The target is ATPase inhibitor subunit zeta from Inquilinus.

Target sequence: MTSLDSRERAIEAAFQHDQETAFRIRTRRDRLLGFWAAELIGFAGAVADAYAADLVAEGVEQRQGSAIARKVRHDLAAHGVSLSAHRLGRKIDALERLARQQVMDESGALAKE

Starting nanobody (VHH), numbered sequentially along the chain: EVQLQASGGGLVQAGGSLRLSCAASGSSISDYAMAWYRQSPGKERELVAKSLDDVTNVADSVKGRFTISNDAAKNTVDLQMNSLKPEDTAVYYCNARRSRIYLRSSPGNDVWGQGTQVTVSS

A model of the two together, with the target as the first chain:
């Protein structure tokens, strides 16, 4: 195997890892959003878990994050929680940062051993 | 763990106002969903107002009359009660639940403060 072939495989492996990491961060973000909204609505236990799982599943099927935001805002409003699209967007951004931290901490915790 | 102490109850005439305060110690309230509940004799405890990340949910029966607010610097959550009615007479309880967005394995348990009596005379 030439040194060029080894470098090409390393570049491809790094790209695949980055894609997997990005997917895990987006999935974590949507789950966190589901738990956050469920708490405000008053869902608990299995109902809260199901709500979060439904958001994750919808996010996987949808390419645009705006569909998830519209669903959450609708569900909040249906339960008496009024929140502007702008404020919800800022919350989703904050949850993405938290999701990134959690995903990276999980990787770092394994590395620290 | 967080510990809660509710205060500010008392006797007030209908139409009056009271401000309840819930002081938290042991942890910052910013990591918690904070709530006020009330319980009248012979009835189940009911949610009055909830706050998480400055977003609030207020029960329909008190909407427009009660306001929940957090003060991170004082580590308190307050319930401002205006236009009080005899039906608001109850023991009021402060509640904290650690937000699941910070957990990696388990949800936080509910933590309850001691009740504070509110009595609204006609």
């Amino acid at each position: 195997m030439t040194s060029l072939d080894s470098r090409e495989r390393a570049i491809e492996a790094a790209f695949q890892h980055d894609q997997e990491t990005a997917f895990r961060i987006r999935t974590r973000r949507d789950r966190l959003l589901g738990f956050w909204a469920a708490e405000l609505i008053g869902f608990a236990g299995a109902v809260a878990d199901a709500y979060a799982a439904d958001l994750v599943a919808e996010g996987v099927e949808q390419r645009q994050g705006s569909a998830i935001a519209r669903k959450v805002r609708h569900d909040l409003a249906a339960h008496g929680v009024s929140l502007s699209a702008h404020r919800l967007g800022r919350k989703i951004d904050a949850l993405e940062r938290l999701a990134r931290q959690q995903v990276m901490d999980e990787s770092g915790a394994l590395a620290k051993e | 763990e967080v510990q809660l102490q509710a205060s500010g109850g008392g006797l007030v005439q209908a139409g009056g106002s009271l401000r309840l305060s819930c002081a938290a110690s042991g942890s910052s309230i910013s990591d918690y969903a904070m709530a006020w509940y009330r319980q009248s004799p012979g009835k189940e405890r009911e949610l009055v107002a909830k706050s998480l990340d400055d977003v609030t949910n207020v029960a329909d029966s008190v909407k427009g009359r009660f306001t929940i607010s957090n003060d991170a610097a004082k580590n308190t959550v307050d319930l401002q009660m205006n236009s009080l009615k005899p039906e608001d007479t109850a023991v009021y309880y402060c509640n904290a639940r650690r937000s699941r967005i910070y957990l990696r394995s388990s949800p936080g348990n509910d933590v309850w403060g001691q009740g504070t009596q509110v009595t609204v005379s006609s």

All structures and binding outcomes here are computed predictions, and none has been measured in an assay.

## Variant 1: R97→G

In the starting design, R97 in the binder's CDR3 forms a salt bridge with target E39. The predicted verdict on R97→G is that it is detrimental, so the start remains the working design. Glycine makes no lasting contact with the target, and losing the charge pair is the likely cost.

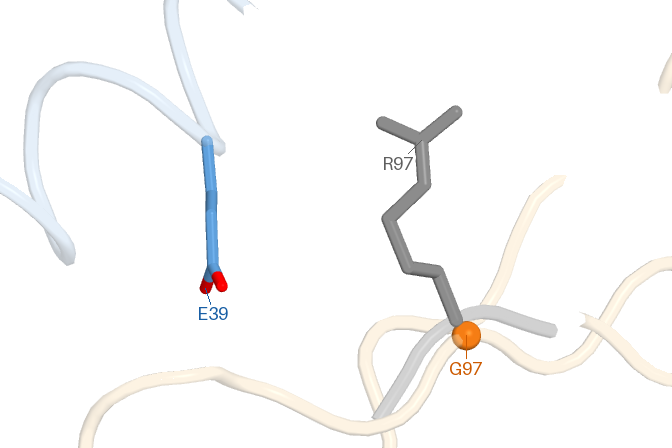
R97→G beside target E39, with the old side chain in gray, the new residue in orange and the target in blue. The close-ups each come from a single predicted structure, whose polar contacts are dashed; a bond that most other predictions lack is treated as absent in the text.

## Variant 2: R97→L

R97→L replaces the same partner of target E39 with a hydrophobic side chain. The modeled complex suggests that this loosens binding, and R97 stays. Leucine finds no stable contact either. Binder S99 and the R100 backbone gain hydrogen bonds to E39, but A33 loses its packing there and K50 its salt bridge, apparently a poor trade in this setting.

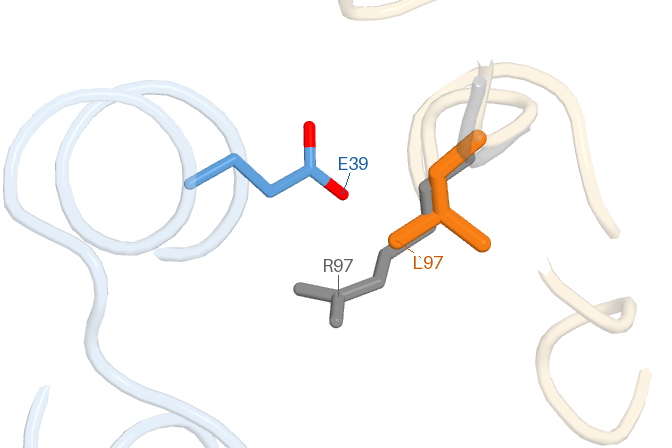
R97→L, shown with target E39.

## Variant 3: L52→V

L52→V shortens a CDR2 residue that rests against target W36, E39 and L40. Honestly, the prediction looks like a large step backward, and the mutation is dropped.

Valine still touches those residues and adds a backbone hydrogen bond to W36. However, binder D53 loses its hydrogen bond to W36, and the contacts of A33, K50, S99 and R100 change as in variant 2. A shorter, beta-branched side chain may force CDR2 to sit differently against the helix.

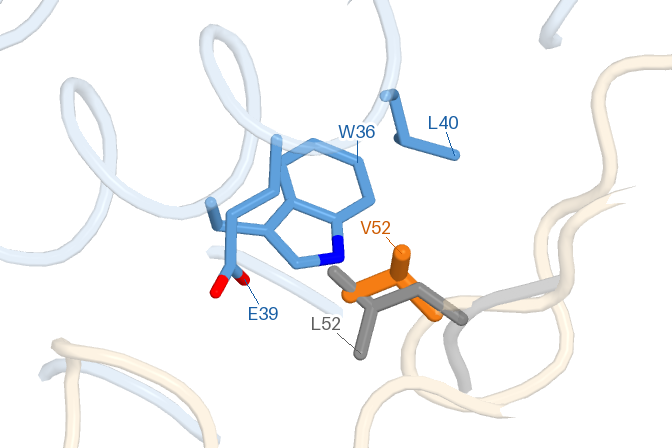
L52→V with target W36, E39 and L40.

## Variant 4: I101→V

I101→V trims a CDR3 residue that lies against target L32, W36 and L98 and hydrogen-bonds to Q102 through its backbone. By the model's reckoning, this variant is a stronger binder, and it becomes the working design.

Valine keeps the L32, W36 and Q102 contacts and touches L95 in place of L98. It is still hydrophobic and beta-branched, so the gain may come from a more comfortable fit between the target's helices.

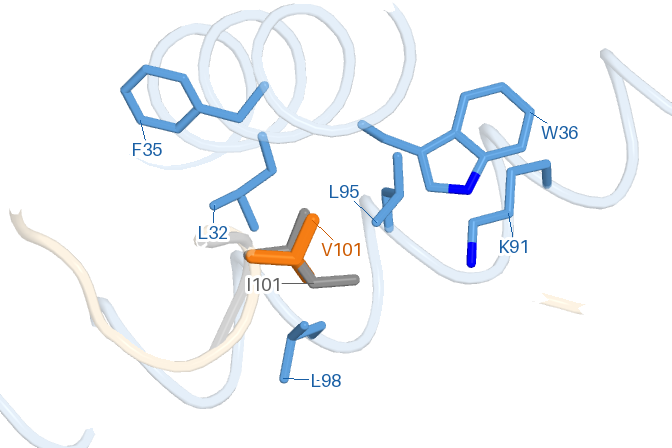
I101→V among target L32, W36, L95 and L98.

## Variant 5: V55→E

V55→E puts a charge at a CDR2 position that contacts the hydrophobic target residues W36, L40 and L83. The computed verdict is unfavorable, and the mutation is not adopted.

Glutamate preserves that packing and adds a salt bridge to target R87, while binder N57, S99 and R100 gain hydrogen bonds. On the other side, binder A33 stops touching target E39, and K50 and R97 lose their salt bridges to it. Those losses, or the cost of partly burying a carboxylate, may outweigh the gains in this background.

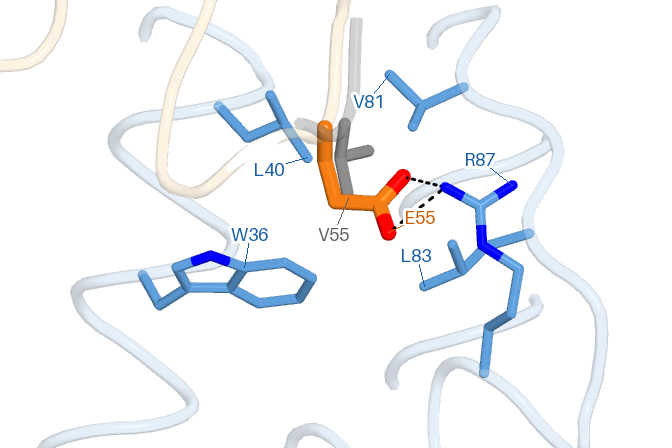
V55→E with target W36, L40, L83 and R87.

## Variant 6: K50→F, L52→Y, V55→I, V101→T

Binder K50 holds target E39 by a salt bridge and a hydrogen bond to its backbone. L52 and V55 cover target W36 and L40, and V101 meets target L32, W36, L95 and Q102. The modeling suggests that mutating all four greatly loosens binding, so none is kept.

The binder cannot be placed reliably, which leaves no new contacts to inspect. Aromatic rings could crowd CDR2, and threonine brings a hydroxyl to a greasy site, but the effects cannot be separated.

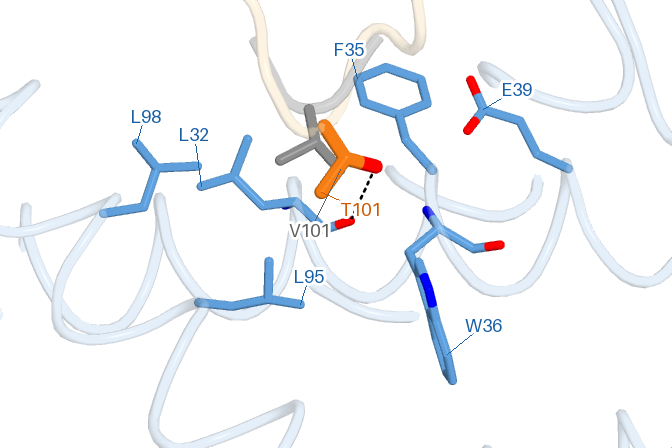
V101→T with target L32, W36, L95 and L98.

## Variant 7: A33→G, V55→M, N57→S, R100→T

Binder A33 touches target E39, and V55 sits on the patch around target L40. N57 hydrogen-bonds to the L40 backbone and touches target V81, while R100 lies on target F35 and pairs with D49. Frankly, this mutant looks like a major setback in the prediction, and the working design stands.

Again there is no trustworthy pose. Shortening A33, N57 and R100 plausibly removes several supports at once, though no single mutation can be blamed.

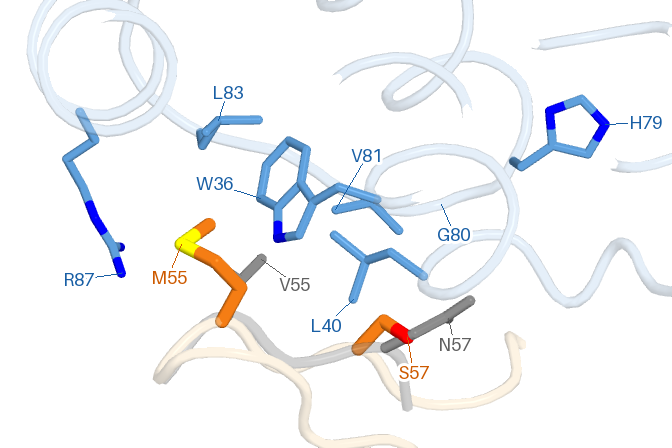
V55→M and N57→S near target W36, L40, V81 and L83.

## Variant 8: A33→V

A33→V enlarges the small CDR1 residue that touches target E39. The model rates this variant a stronger binder than the working design, so V33 is carried forward with V101.

Valine stays against E39 while its neighbors rearrange. Binder S99 and the R100 backbone now hydrogen-bond to E39, and K50 leans on target L40. K50 and R97 give up their salt bridges, and L52 no longer touches E39. Similar shifts accompany earlier losses, so the difference may be that valine fills the space beside E39 better than alanine.

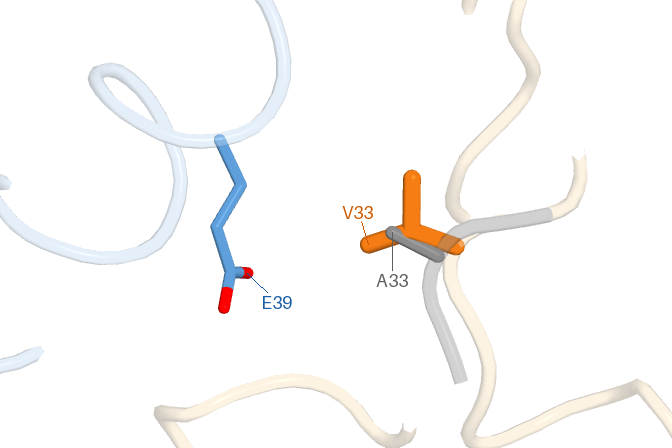
A33→V next to target E39.

## Variant 9: K50→N

K50→N shortens and neutralizes the CDR2 lysine, which now hydrogen-bonds to the target's E39 backbone and rests on L40. The predicted effect is detrimental, and lysine stays.

Asparagine hydrogen-bonds to the backbones of both E39 and L40, but the packing on L40 disappears, and binder V101 loses touch with target L95. The long aliphatic stem of lysine seems to matter even without a salt bridge.

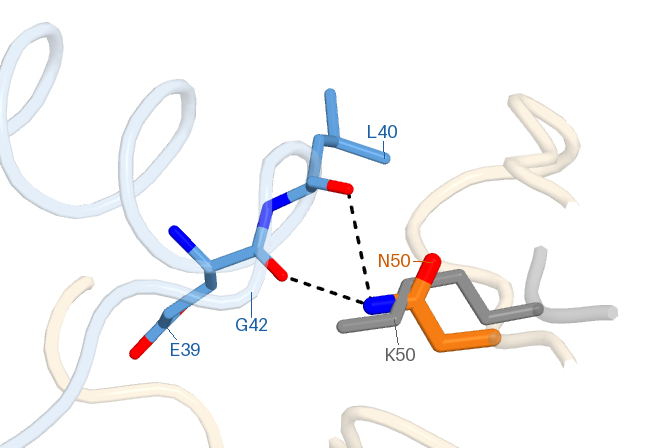
K50→N with target E39, L40 and G42.

## Variant 10: V55→I

V55→I adds a carbon to a side chain that currently touches target W36 and L40. The modeled complex suggests essentially unchanged binding, so the working design keeps valine.

Isoleucine also reaches target L83, and binder V101 picks up contacts with target L32 and L98. There seems to be room for the larger residue, but more contacts do not automatically make a better design.

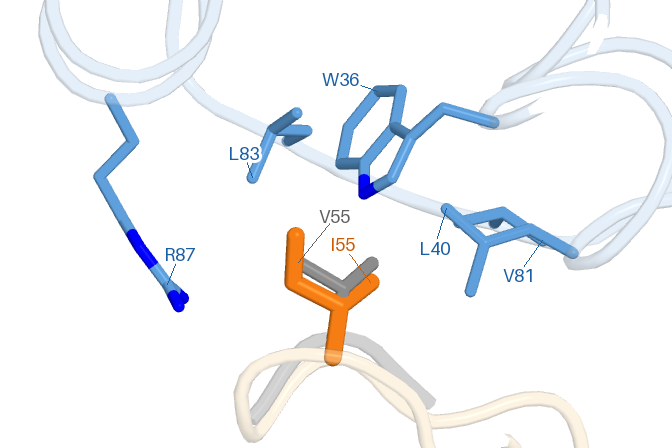
V55→I against target W36, L40 and L83.

## Variant 11: T56→V

T56→V swaps a hydroxyl for a methyl on a CDR2 residue that only grazes target V81. Honestly, the prediction looks like a wash, and T56 is retained. Valine is just as peripheral, which probably explains why polarity matters so little here.

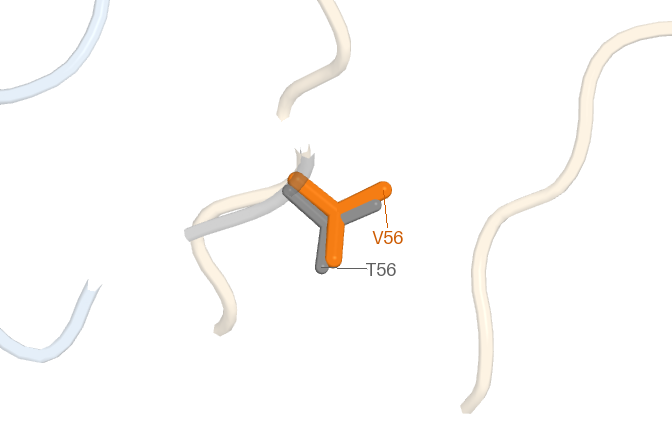
T56→V, with no target residue close enough to draw.

## Variant 12: D53→S, S99→D, R100→F, R104→E

Binder D53 hydrogen-bonds to target W36 and pairs with K91. S99 and R100 both hydrogen-bond to target E39, with R100 also engaging F35 and D49. Binder R104 touches target Q102 and pairs with E106, but sits near the like charge of R28. By the model's estimate, the combined variant is a far weaker binder, and it is discarded.

No dependable pose emerges. One plausible cause is the much more negative CDR3, which would face the target's acidic E39, D49 and E106.

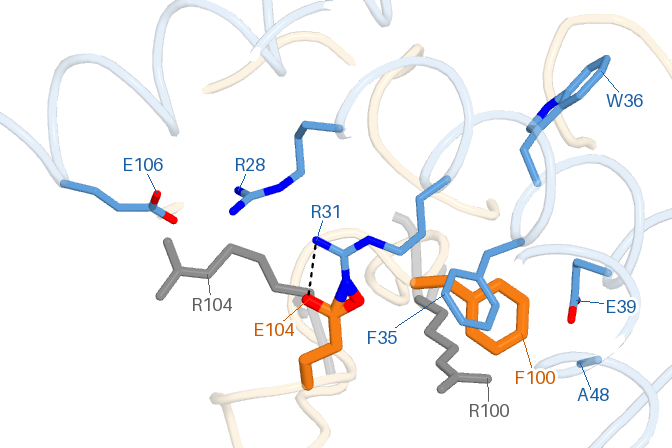
R100→F and R104→E with target R28, F35, E39 and E106.

## Variant 13: K50→D

K50→D reverses the charge of the residue that contacts target L40 and the E39 backbone. The computed verdict is strongly detrimental, so K50 stays again.

Aspartate has no persistent target contact. Binder N57 also loses its hydrogen bond to the L40 backbone, and V101 loses target L95. Like asparagine, aspartate lacks lysine's reach, but it also cannot donate a side-chain hydrogen bond and may repel E39, which would explain the larger penalty.

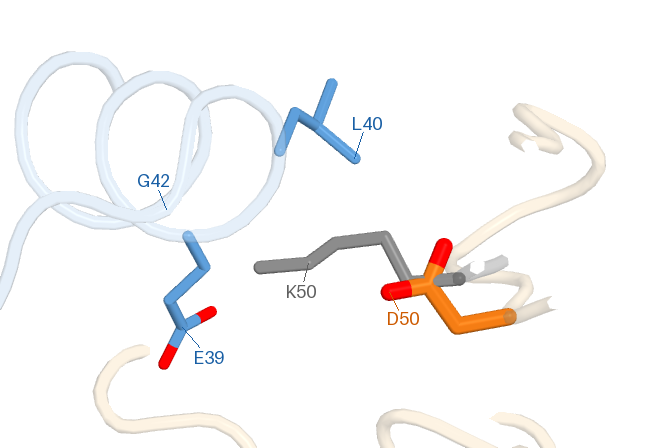
K50→D with target E39, L40 and G42.

## Variant 14: D31→L, D53→Q, V55→E, R104→Y

Binder D31 in CDR1 has no regular target partner. D53 engages target W36 and K91, V55 touches target W36 and L40, and R104 contacts target Q102 and E106 close to R28. The modeled complex suggests that this set tightens binding, and all four mutations enter the working design.

Y104 gives up the E106 salt bridge but lies across target R28, R31, L32, F35 and Q102, plausibly replacing charge repulsion with broad packing. E55 covers target W36, L40 and L83 and pairs with R87. Q53 only brushes K91, whose salt bridge passes to binder D54, and L31 remains unengaged. Binder V101 trades target L95 for F35, and L52 loses L40.

Tyrosine is a tempting explanation, but nothing isolates it. Since V55→E alone hurts in variant 5, it either suits this background better or is offset by the other mutations.

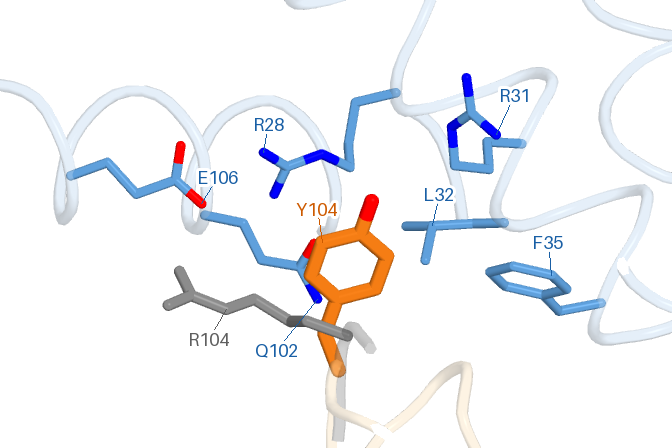
R104→Y with target R28, R31, L32, F35, Q102 and E106.

## Variant 15: V33→D, N57→S, S99→A, R100→G

Binder V33, S99 and R100 all contact target E39, and R100 also holds F35 and D49. N57 hydrogen-bonds to the target backbone at L40 and H79 and touches V81. Put bluntly, the mutant looks like a big step backward in the model, and it is not kept.

The binder adopts a different pose. D33 has no steady partner, S57 hydrogen-bonds to E39, and the backbones of A99 and G100 bond to target Q102 and R31, respectively. Putting an acid beside E39 while removing the side chains around it probably undermines the original arrangement.

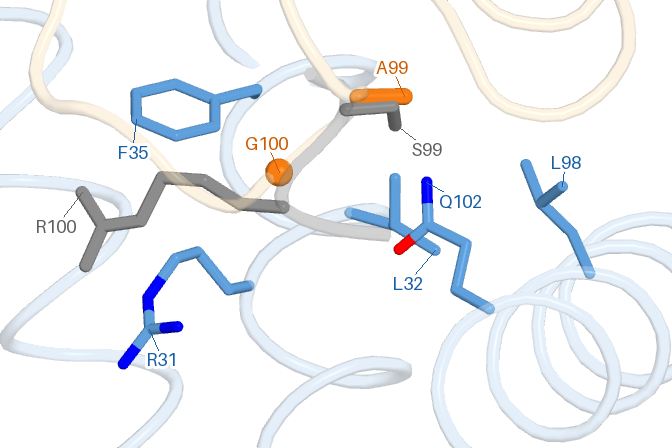
R100→G and S99→A near target R31, F35 and Q102, with the old binder laid onto the new pose.

## Variant 16: R97→L

R97→L is now made in a design where the arginine only skims target A44. By the model's reckoning, the variant binds about as well as the working design, which keeps R97.

Leucine again makes no lasting contact. The contrast with variant 2 likely arises because R97 no longer has a salt bridge with target E39 to lose.

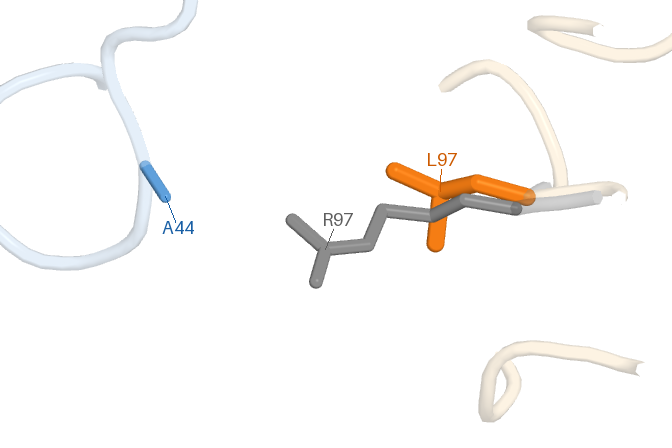
R97→L, shown with target A44.

## The overall best design

The best design is variant 14, predicted to be far better than the start, with a confidently modeled interface. It carries D31→L, A33→V, D53→Q, V55→E, I101→V and R104→Y.

Final sequence: EVQLQASGGGLVQAGGSLRLSCAASGSSISLYVMAWYRQSPGKERELVAKSLQDETNVADSVKGRFTISNDAAKNTVDLQMNSLKPEDTAVYYCNARRSRVYLYSSPGNDVWGQGTQVTVSS

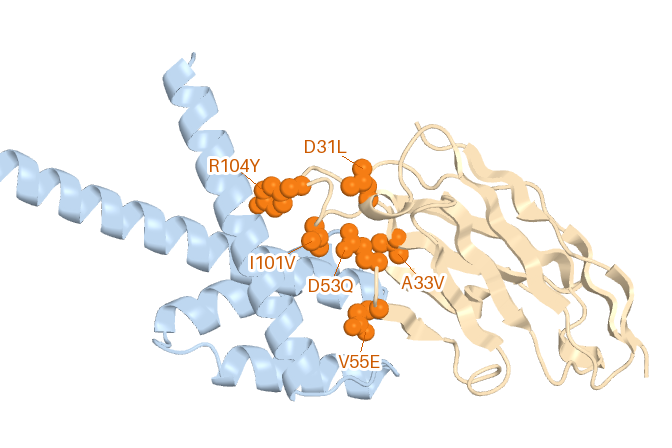
The final complex, with the target in pale blue, the binder in pale orange and side chains that differ from the start as orange spheres.

The predictions favor closely fitted hydrophobic side chains along the target helix bearing F35, W36, E39 and L40. On the binder, that means valine at 33 and 101 and leucine at 52, along with a long lysine at 50 that reaches the target backbone. Single mutations support each of these choices.

The rest of the favored interface is supported mainly by modeled contacts and combined mutations. Binder N57 bonds to the target backbone, S99 and R100 bond to target E39, and R100 also pairs with target D49. The acidic D54 and E55 face target K91 and R87, though E55 appears in an improvement only alongside other changes. The aromatic Y104 covers the target surface from R28 to F35.

The predictions disfavor shortening binder K50 or L52, and especially an acid at 50. They also disfavor combinations that add aromatic bulk to CDR2, bring acids near target E39 or remove binder R100. Position 56 tolerates a conservative swap, and arginine at 97 appears to matter only while it pairs with target E39.